# Interface replacements in a minibinder against a salt-induced outer membrane protein

The target was a salt-induced outer membrane protein from Gammaproteobacteria.

Target sequence: MQHLKLATAIALISTSLSATVNAEEVSEPNWDATAELGFVMTSGNSDTETLNAKFNASTEYTDWKHTLQLEALNSSSNDVSSAERYFAEAQSDRKLSDRAYALGVISWEKDRFSGFDHQTSIALGLGYKAIAEDNMELNFELAPGYRVIEDNNGNNEEDSIIRAAEIFSWKFNETSSLDQFLNTEAGDSNTVTRFGISLTSQVQEALSMKVGYTIKHSSDVPAGADKTDRETSVTLVYKL

Starting binder: MKDELHELFFITLGSVLRKSAENGKMSGIEIFKELMKELIKEYSKYEESKKFAKTLKEFYDAFFN

The two are predicted to dock like this:
Amino acid sequence: MQHLKLATAIALISTSLSATVNAEEVSEPNWDATAELGFVMTSGNSDTETLNAKFNASTEYTDWKHTLQLEALNSSSNDVSSAERYFAEAQSDRKLSDRAYALGVISWEKDRFSGFDHQTSIALGLGYKAIAEDNMELNFELAPGYRVIEDNNGNNEEDSIIRAAEIFSWKFNETSSLDQFLNTEAGDSNTVTRFGISLTSQVQEALSMKVGYTIKHSSDVPAGADKTDRETSVTLVYKL
Amino acid sequence: MKDELHELFFITLGSVLRKSAENGKMSGIEIFKELMKELIKEYSKYEESKKFAKTLKEFYDAFFN
């Protein structure tokens, strides 16, 4: 029941965004968008096997690149939730030179079983394209920022953070790509590091399949929470 | 066992990419299929990942039969 409503909401958002892009294509940049549905094995704060949904959109024109990422994972058995995580992130990049760019990023995460209710971060900084080829990109980012964490008691904690990221993408032929990322948000009260790697292959014109693995590590967690969460997934990726 | 499952993904991915480089003839879809077959094989060896391995096999059979 809850998964059907979530899937319906994701489908409606994807349809609306696609229609908006098509209606404005003549006067606005084109957006590349994907919808994903994956089967995920998780361990750490939640040990479940469940479905994960993801939406990604990006556009690049002249001196700007904008990206949006939405993720939802919800697992329950007999009306008792065993995993509930939502994530949203938007980033804008402004080209400064052939290899340098300025960036602004805002992100939000709710993870019911992480020991915190939600957190929001914003960062502004610089990026560098160490590799910028048609089939291979390697970017490094460094951005000071600010994070607000709301705990389960309604208390807010605010941190100054430094965000550092490495993003690698390799399209090694017309149908297949390898993607890897590493990012860290280091703050006074907690340092959160995420690593991921995945292989994607096109199986039909608009449909690809992805297998991947991600790790999230938090340096400081509430009593009873695990510092490390892992996900291994197989995912269907639909190009909108 | 969690760390070992994580290492299995990396080891398997690295092995398939190395095999592709040595053979020189693998297309992208062949690399992906090989990775899936090896992940199915390796994850089937552990109770913590048997269900995931079964799901991988169902996806493989559905699209590559």
């Amino acid at each position: 029941m809850q998964h059907l409503k979530l899937a319906t909401a994701i489908a409606l958002i994807s349809t609306s965004l696609s229609a908006t892009v098509n209606a404005e294509e003549v006067s606005e940049p084109n957006w590349d968008a994907t919808a994903e549905l994956g089967f995920v094995m998780t361990s750490g704060n939640s040990d479940t096997e469940t479905l994960n949904a993801k939406f990604n959109a990006s556009t690049e024109y002249t001196d700007w690149k904008h990206t949006l990422q939405l993720e939802a994972l919800n697992s329950s058995s007999n009306d008792v939730s065993s995993a509930e995580r939502y994530f949203a992130e938007a980033q804008s990049d402004r080209k400064l030179s052939d290899r340098a760019y300025a960036l602004g990023v805002i992100s939000w995460e709710k993870d019911r079983f992480s020991g915190f209710d939600h957190q929001t971060s914003i960062a502004l900084g610089l990026g560098y394209k160490a590799i910028a080829e048609d089939n291979m990109e390697l970017n490094f980012e460094l951005a000071p920022g600010y994070r607000v964490i709301e705990d389960n008691n309604g208390n807010n904690e605010e941190d100054s953070i430094i965000r550092a990221a490495e993003i690698f993408s390799w399209k090694f032929n017309e149908t297949s790509s390898l993607d890897q990322f590493l990012n860290t948000e280091a703050g006074d009260s907690n340092t959160v590091t995420r690593f991921g790697i995945s292989l994607t292959s096109q199986v039909q014109e608009a449909l690809s399949m992805k297998v991947g693995y991600t790790i999230k590590h938090s340096s400081d967690v509430p009593a009873g929470a695990d510092k490390t969460d892992r996900e291994t997934s197989v995912t269907l990726v639909y190009k909108l | 066992m969690k760390d070992e499952l994580h290492e299995l993904f990396f080891i398997t991915l690295g092995s398939v990419l190395r095999k592709s480089a040595e053979n020189g003839k693998m297309s992208g879809i062949e690399i992906f299929k090989e990775l899936m077959k090896e992940l199915i094989k390796e994850y089937s060896k552990y109770e913590e990942s048997k269900k995931f391995a079964k799901t991988l096999k169902e996806f493989y059979d559905a699209f590559f039969n």

All structures and effects on binding described here were inferred by computation, not observed experimentally.

## Contacts from helices 1 and 3

The first candidate combined His6Gln and Leu13Lys and came out behind its parent, the starting binder, in the prediction. In helix 1, His6 had rested against target Tyr213 and Arg230, while Leu13 grazed target Ile197. The candidate could not be placed reliably, so the lost ring and the new charge near a nonpolar residue were only possible causes.

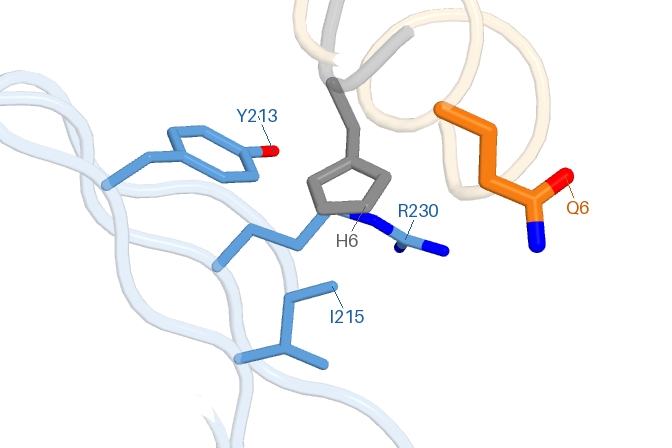
His6Gln overlaid on the parent's pose, with the old side chain gray, the new one orange, and target Tyr213, Ile215 and Arg230 blue. These views use one predicted model apiece and draw its polar contacts as dashes; some don't hold up in repeat predictions, and the text doesn't count them.

Thr55Arg, in helix 3, was predicted to be deleterious. Threonine had lain against target Phe39, and no dependable binding mode emerged with arginine. A long, charged side chain may have suited this aromatic contact poorly.

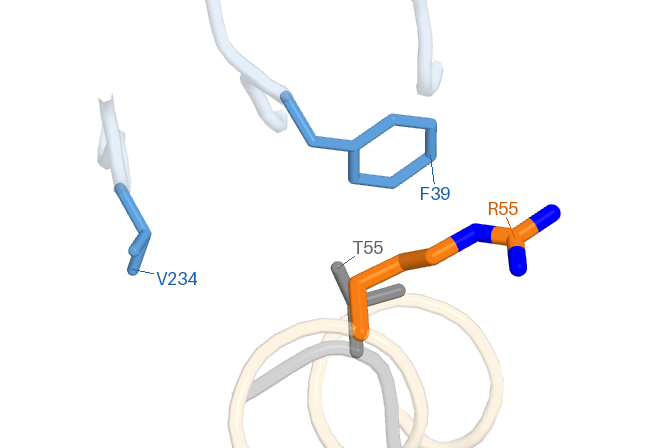
Thr55Arg beside target Phe39 and Val234.

His6Pro with Lys51Glu was predicted to be harmful, and the binder's placement became uncertain. Proline removed the ring that met target Tyr213 and Arg230 and could have distorted helix 1. In helix 3, Lys51 had touched target Glu49, which a glutamate might repel.

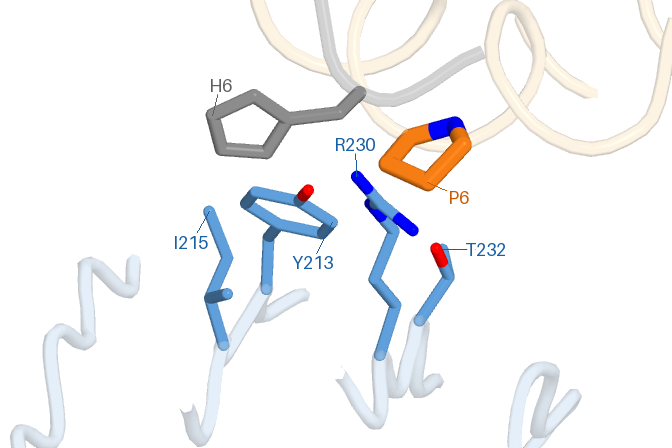
His6Pro with target Tyr213, Ile215, Arg230 and Thr232.

## Helix 2 and the binder's phenylalanines

Ile29Val and Phe52Tyr together came out behind in the prediction. Ile29, in helix 2, had only skimmed the target, whereas Phe52, in helix 3, sat among target Phe39, Met41, Thr232, Ser233 and Val234. Burying a hydroxyl there may have been costly, although no trustworthy complex was available to show it.

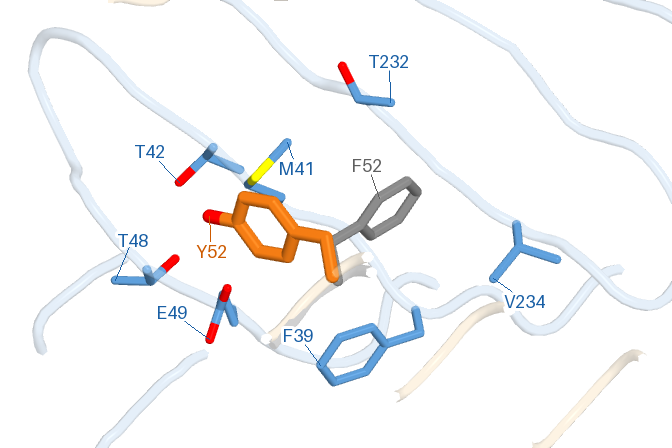
Phe52Tyr overlaid on the parent's pose, near target Phe39, Met41, Thr232 and Val234.

The pair Gly28Lys and Phe63Trp was predicted to be deleterious and left the binding geometry unresolved. Gly28, in helix 2, had brushed target Phe172, Asn173 and Ser176, and Phe63, in helix 3, had covered target Val203, Leu207, Met209 and Leu236. Both replacements added bulk, so either could have crowded the interface.

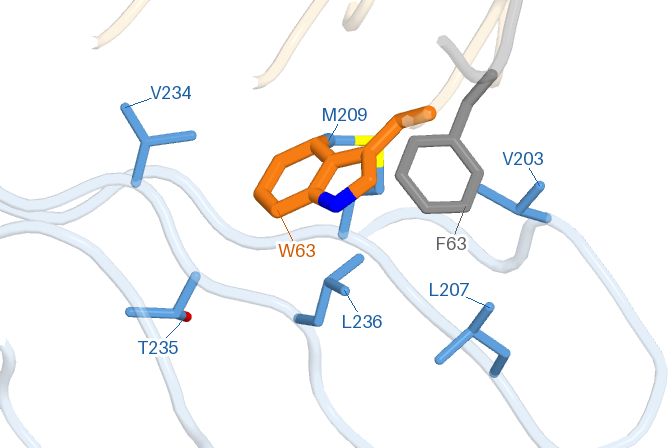
Phe63Trp among target Val203, Leu207, Met209 and Leu236.

Met36Trp, alone in helix 2, was predicted to be harmful. The flexible methionine had leaned on target Met209. The candidate had no convincing placement, perhaps because a broad, rigid indole could not fit the same space.

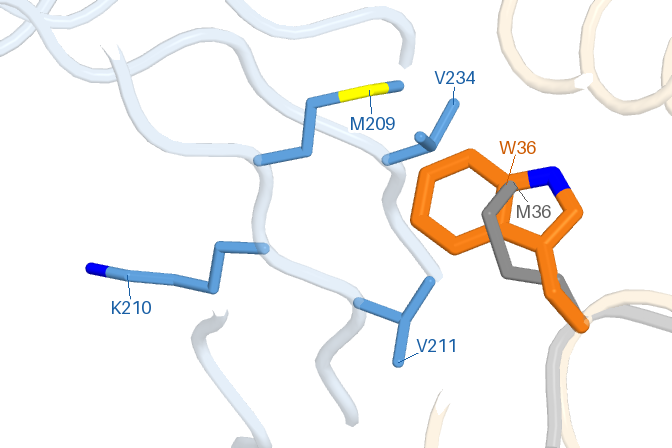
Met36Trp near target Met209, Lys210, Val211 and Val234.

A candidate carrying Phe9Gln and Phe64Ile fell behind in the prediction, without a well-defined complex. Phe9, in helix 1, had spanned target Ile197, Val211, Gly212 and Tyr213, and Phe64, in helix 3, had met target Val203. Polar glutamine plausibly matched its largely nonpolar patch less well, though losing the Phe64 ring could also have mattered.

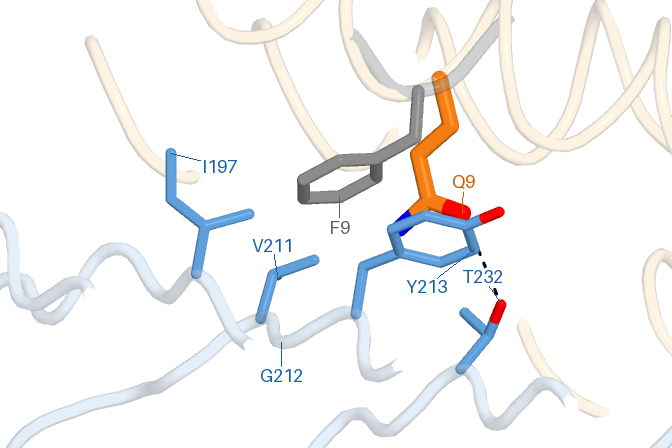
Phe9Gln with target Ile197, Val211, Gly212 and Tyr213.

Ile29Leu with Phe32Ile, both in helix 2, was predicted to be deleterious. Ile29 had made only glancing contact with target Ser176, Ser201 and Gln202, but Phe32 had bridged two target strands, at Leu199 to Ser201 and Met209 to Val211. Losing that ring seemed the likelier cause, although the new contacts could not be established.

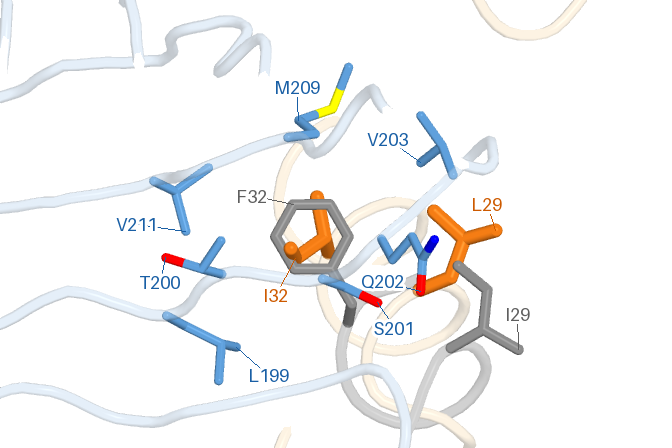
Phe32Ile and Ile29Leu near target Leu199, Ser201, Gln202, Met209 and Val211.

Phe32Tyr by itself came out behind in the prediction. It kept the ring and added only a hydroxyl, yet gave no reliable complex. The surface around target Leu199, Met209 and Val211 may have offered that group neither room nor a hydrogen-bonding partner. The starting binder remained the parent.

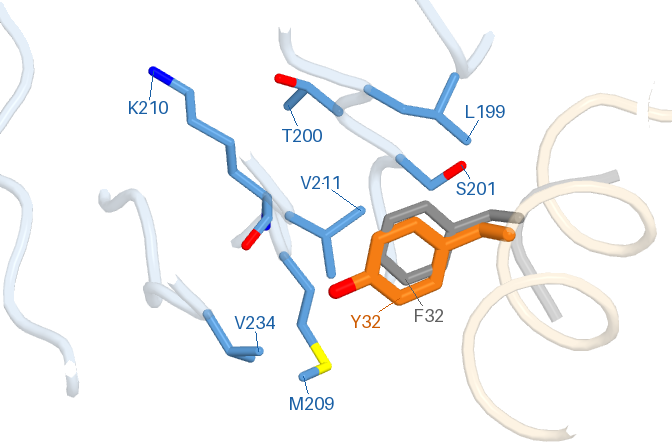
Phe32Tyr with target Leu199, Ser201, Met209 and Val211.

## Binder position 55 and the His6 site

Thr55Val was predicted to be strongly beneficial, and this candidate became the parent. Valine lay against target Phe39 as threonine had, and binder Phe9 gained a contact with target Thr232. Valine has nearly the shape of threonine, with a methyl in place of the hydroxyl, so the gain probably reflected a better nonpolar match to the aromatic ring.

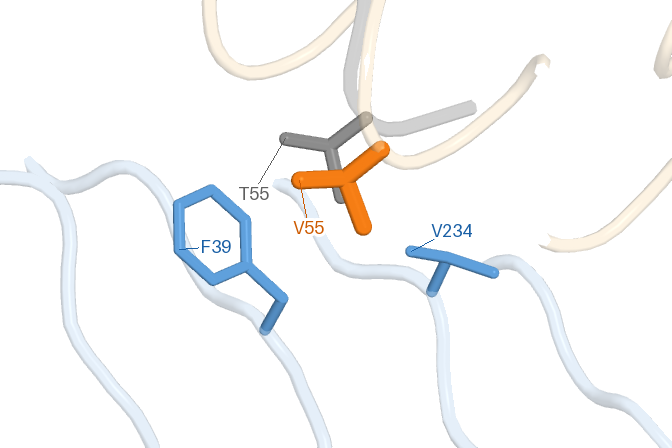
Thr55Val beside target Phe39 and Val234.

Val55Lys came out far behind the new parent in the prediction. It exchanged the compact partner of target Phe39 for a flexible, charged one, and the binder no longer had a clear position. Together with the arginine result, this suggested a preference for a small hydrophobic side chain.

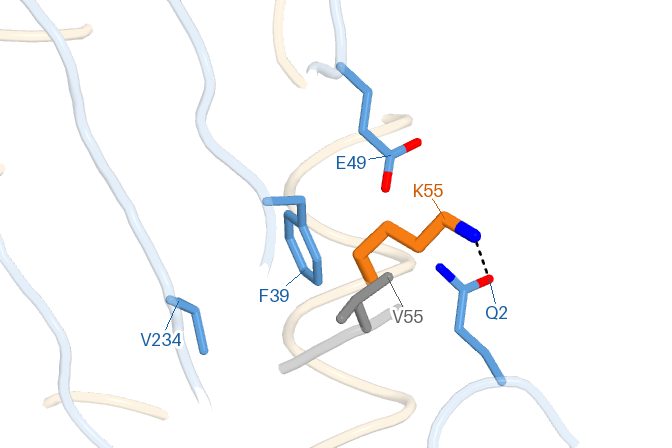
Val55Lys near target Phe39, Glu49 and Val234.

His6Asn combined with Phe32Tyr was predicted to be very harmful, with no credible binding mode. In this parent, His6 hydrogen-bonded to target Ser43 and Thr232 while nestling among target Met41, Thr42, Tyr213, Arg230 and Glu231. The shorter asparagine may not have sustained that network, but Phe32Tyr had already been unfavorable alone.

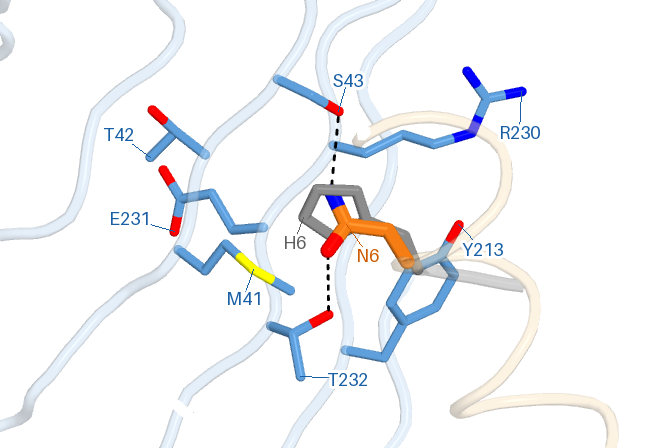
His6Asn among target Met41, Ser43, Tyr213, Arg230 and Thr232.

## Helix 1 beside target Tyr213

Lys2Arg together with Phe10Leu came out far ahead in the prediction, and both joined Val55 in the parent. Neither lysine nor arginine at loop position 2 held a steady target contact. In helix 1, Phe10 had faced target Phe195 and Ile197, whereas Leu10 met target Tyr213. The smaller side chain may have let the helix settle better, although the two replacements were not separated here.

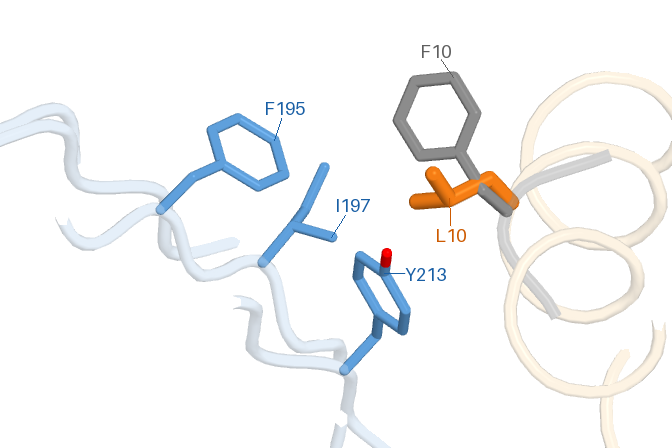
Phe10Leu with target Phe195, Ile197 and Tyr213.

Phe9Leu with Val55Lys was predicted to be deleterious. Leu9 kept the contacts with target Val211, Gly212 and Thr232 but lost Tyr213, while Lys55 still reached target Phe39. Binder Leu35 also parted from target Val211, and binder Phe52 lost its backbone hydrogen bond to target Glu49. Reduced packing and the added charge could each have contributed.

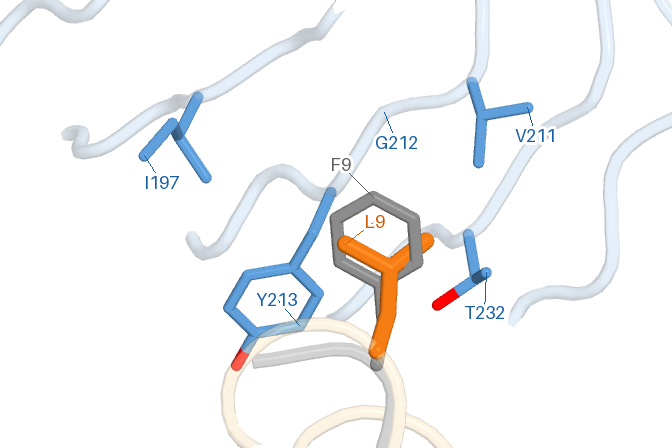
Phe9Leu with target Val211, Gly212, Tyr213 and Thr232.

The combination of Leu10Phe and Ala62Glu came out behind in the prediction. The restored phenylalanine touched target Phe195 and Ile197 as well as Tyr213, and position 62, in helix 3, had no persistent target contact before or after. The contacts did not explain the result. It was consistent with a preference for Leu10, though an effect of the glutamate could not be excluded.

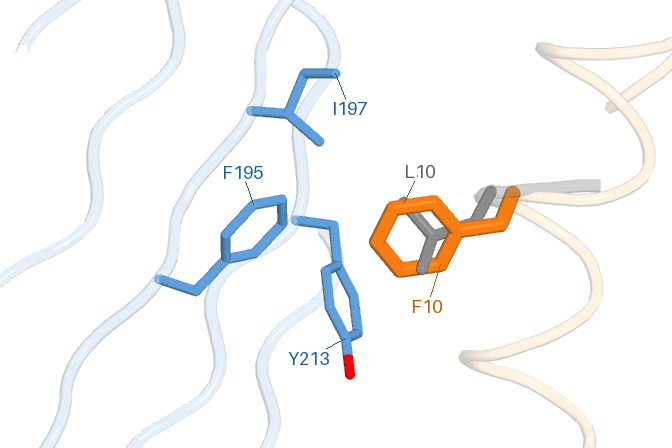
Leu10Phe with target Phe195, Ile197 and Tyr213.

Phe9Leu paired with Met36Ile was predicted to be harmful. Leu9 only skimmed the patch that the ring had covered, while Ile36 kept target Met209 and added Val211. Binder Leu35 lost contact with target Leu199, binder Phe63 lost target Met209, and the Phe52 backbone hydrogen bond disappeared. The added contact apparently did not offset looser packing elsewhere.

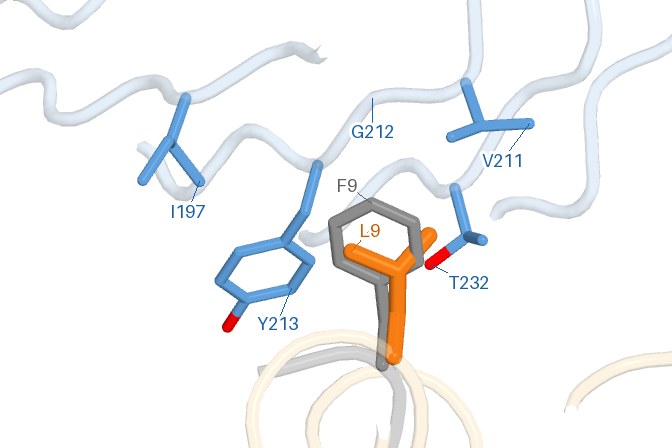
Phe9Leu near target Ile197, Val211, Gly212, Tyr213 and Thr232.

## The strands around target Val211

Phe32Ile alone came out far behind in the prediction. Isoleucine retained target Leu199, Ser201 and Val211 but no longer reached Thr200, Met209 or Lys210. Backbone hydrogen bonds from binder Gly28 to target Ser176 and from binder Phe52 to target Glu49 were also lost. Hydrophobicity therefore seemed insufficient here, and the flat ring probably helped to seat the whole binder.

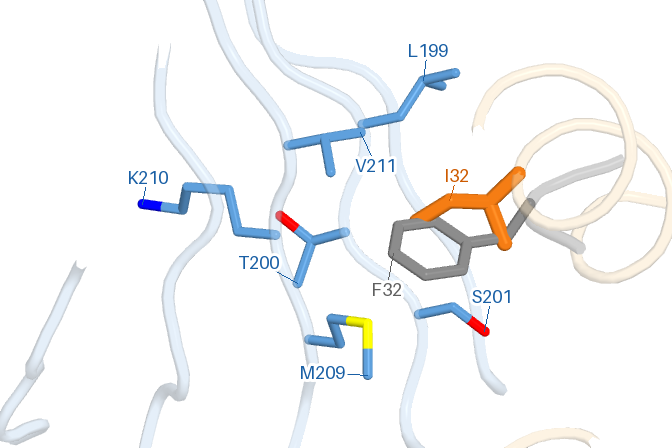
Phe32Ile with target Leu199 to Ser201 and Met209 to Val211.

Phe9Met with Tyr43Phe was predicted to be strongly deleterious. Met9 held target Val211 and Thr232 but gave up Gly212 and Tyr213. In helix 2, Tyr43 had rested on target Met41, whereas Phe43 merely grazed target Thr232. The backbone hydrogen bonds of binder Gly28 and Phe52 again vanished. The missing ring at position 9, the missing hydroxyl at position 43, or both could have been responsible.

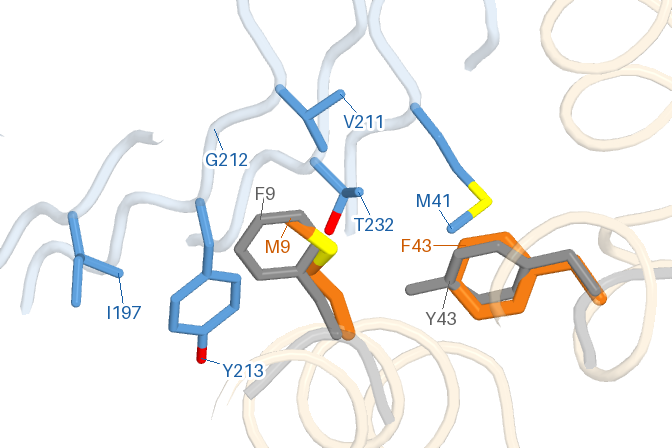
Phe9Met and Tyr43Phe with target Met41, Val211, Gly212, Tyr213 and Thr232.

## The interface as a whole

The best design carried Lys2Arg, Phe10Leu and Thr55Val. It came out far ahead of the starting binder in the prediction, with a confidently modelled interface.

Final binder: MRDELHELFLITLGSVLRKSAENGKMSGIEIFKELMKELIKEYSKYEESKKFAKVLKEFYDAFFN

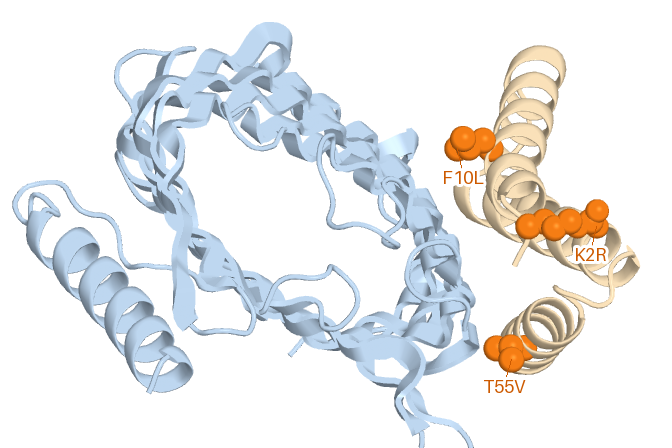
The final complex, with the target pale blue, the binder pale orange, and the side chains from Lys2Arg, Phe10Leu and Thr55Val as orange spheres.

The predictions favored a largely hydrophobic binder face laid across the target's strands. Phe32 bridged target Leu199 and Met209, Phe9 covered target Val211 to Tyr213, Phe52 sat by target Phe39 and Met41, and Phe59 and Phe63 met target Met209 and Leu236. The case for phenylalanine was clearest at position 32, where replacements were tested singly. Polar contacts came from His6, hydrogen-bonded to target Ser43 and Thr232, and from Asp3 and Glu7, which formed salt bridges with target Arg230 but were never varied.

The predictions also favored a compact, nonpolar valine at binder position 55 and, less certainly, leucine at position 10, which arrived together with Arg2. They argued against long, charged side chains at 55, tyrosine or isoleucine at 32, and tryptophan at 36. On the weaker evidence of paired replacements, they also favored leaving His6, Phe9, Tyr43, Lys51, Phe52 and Phe63 unchanged.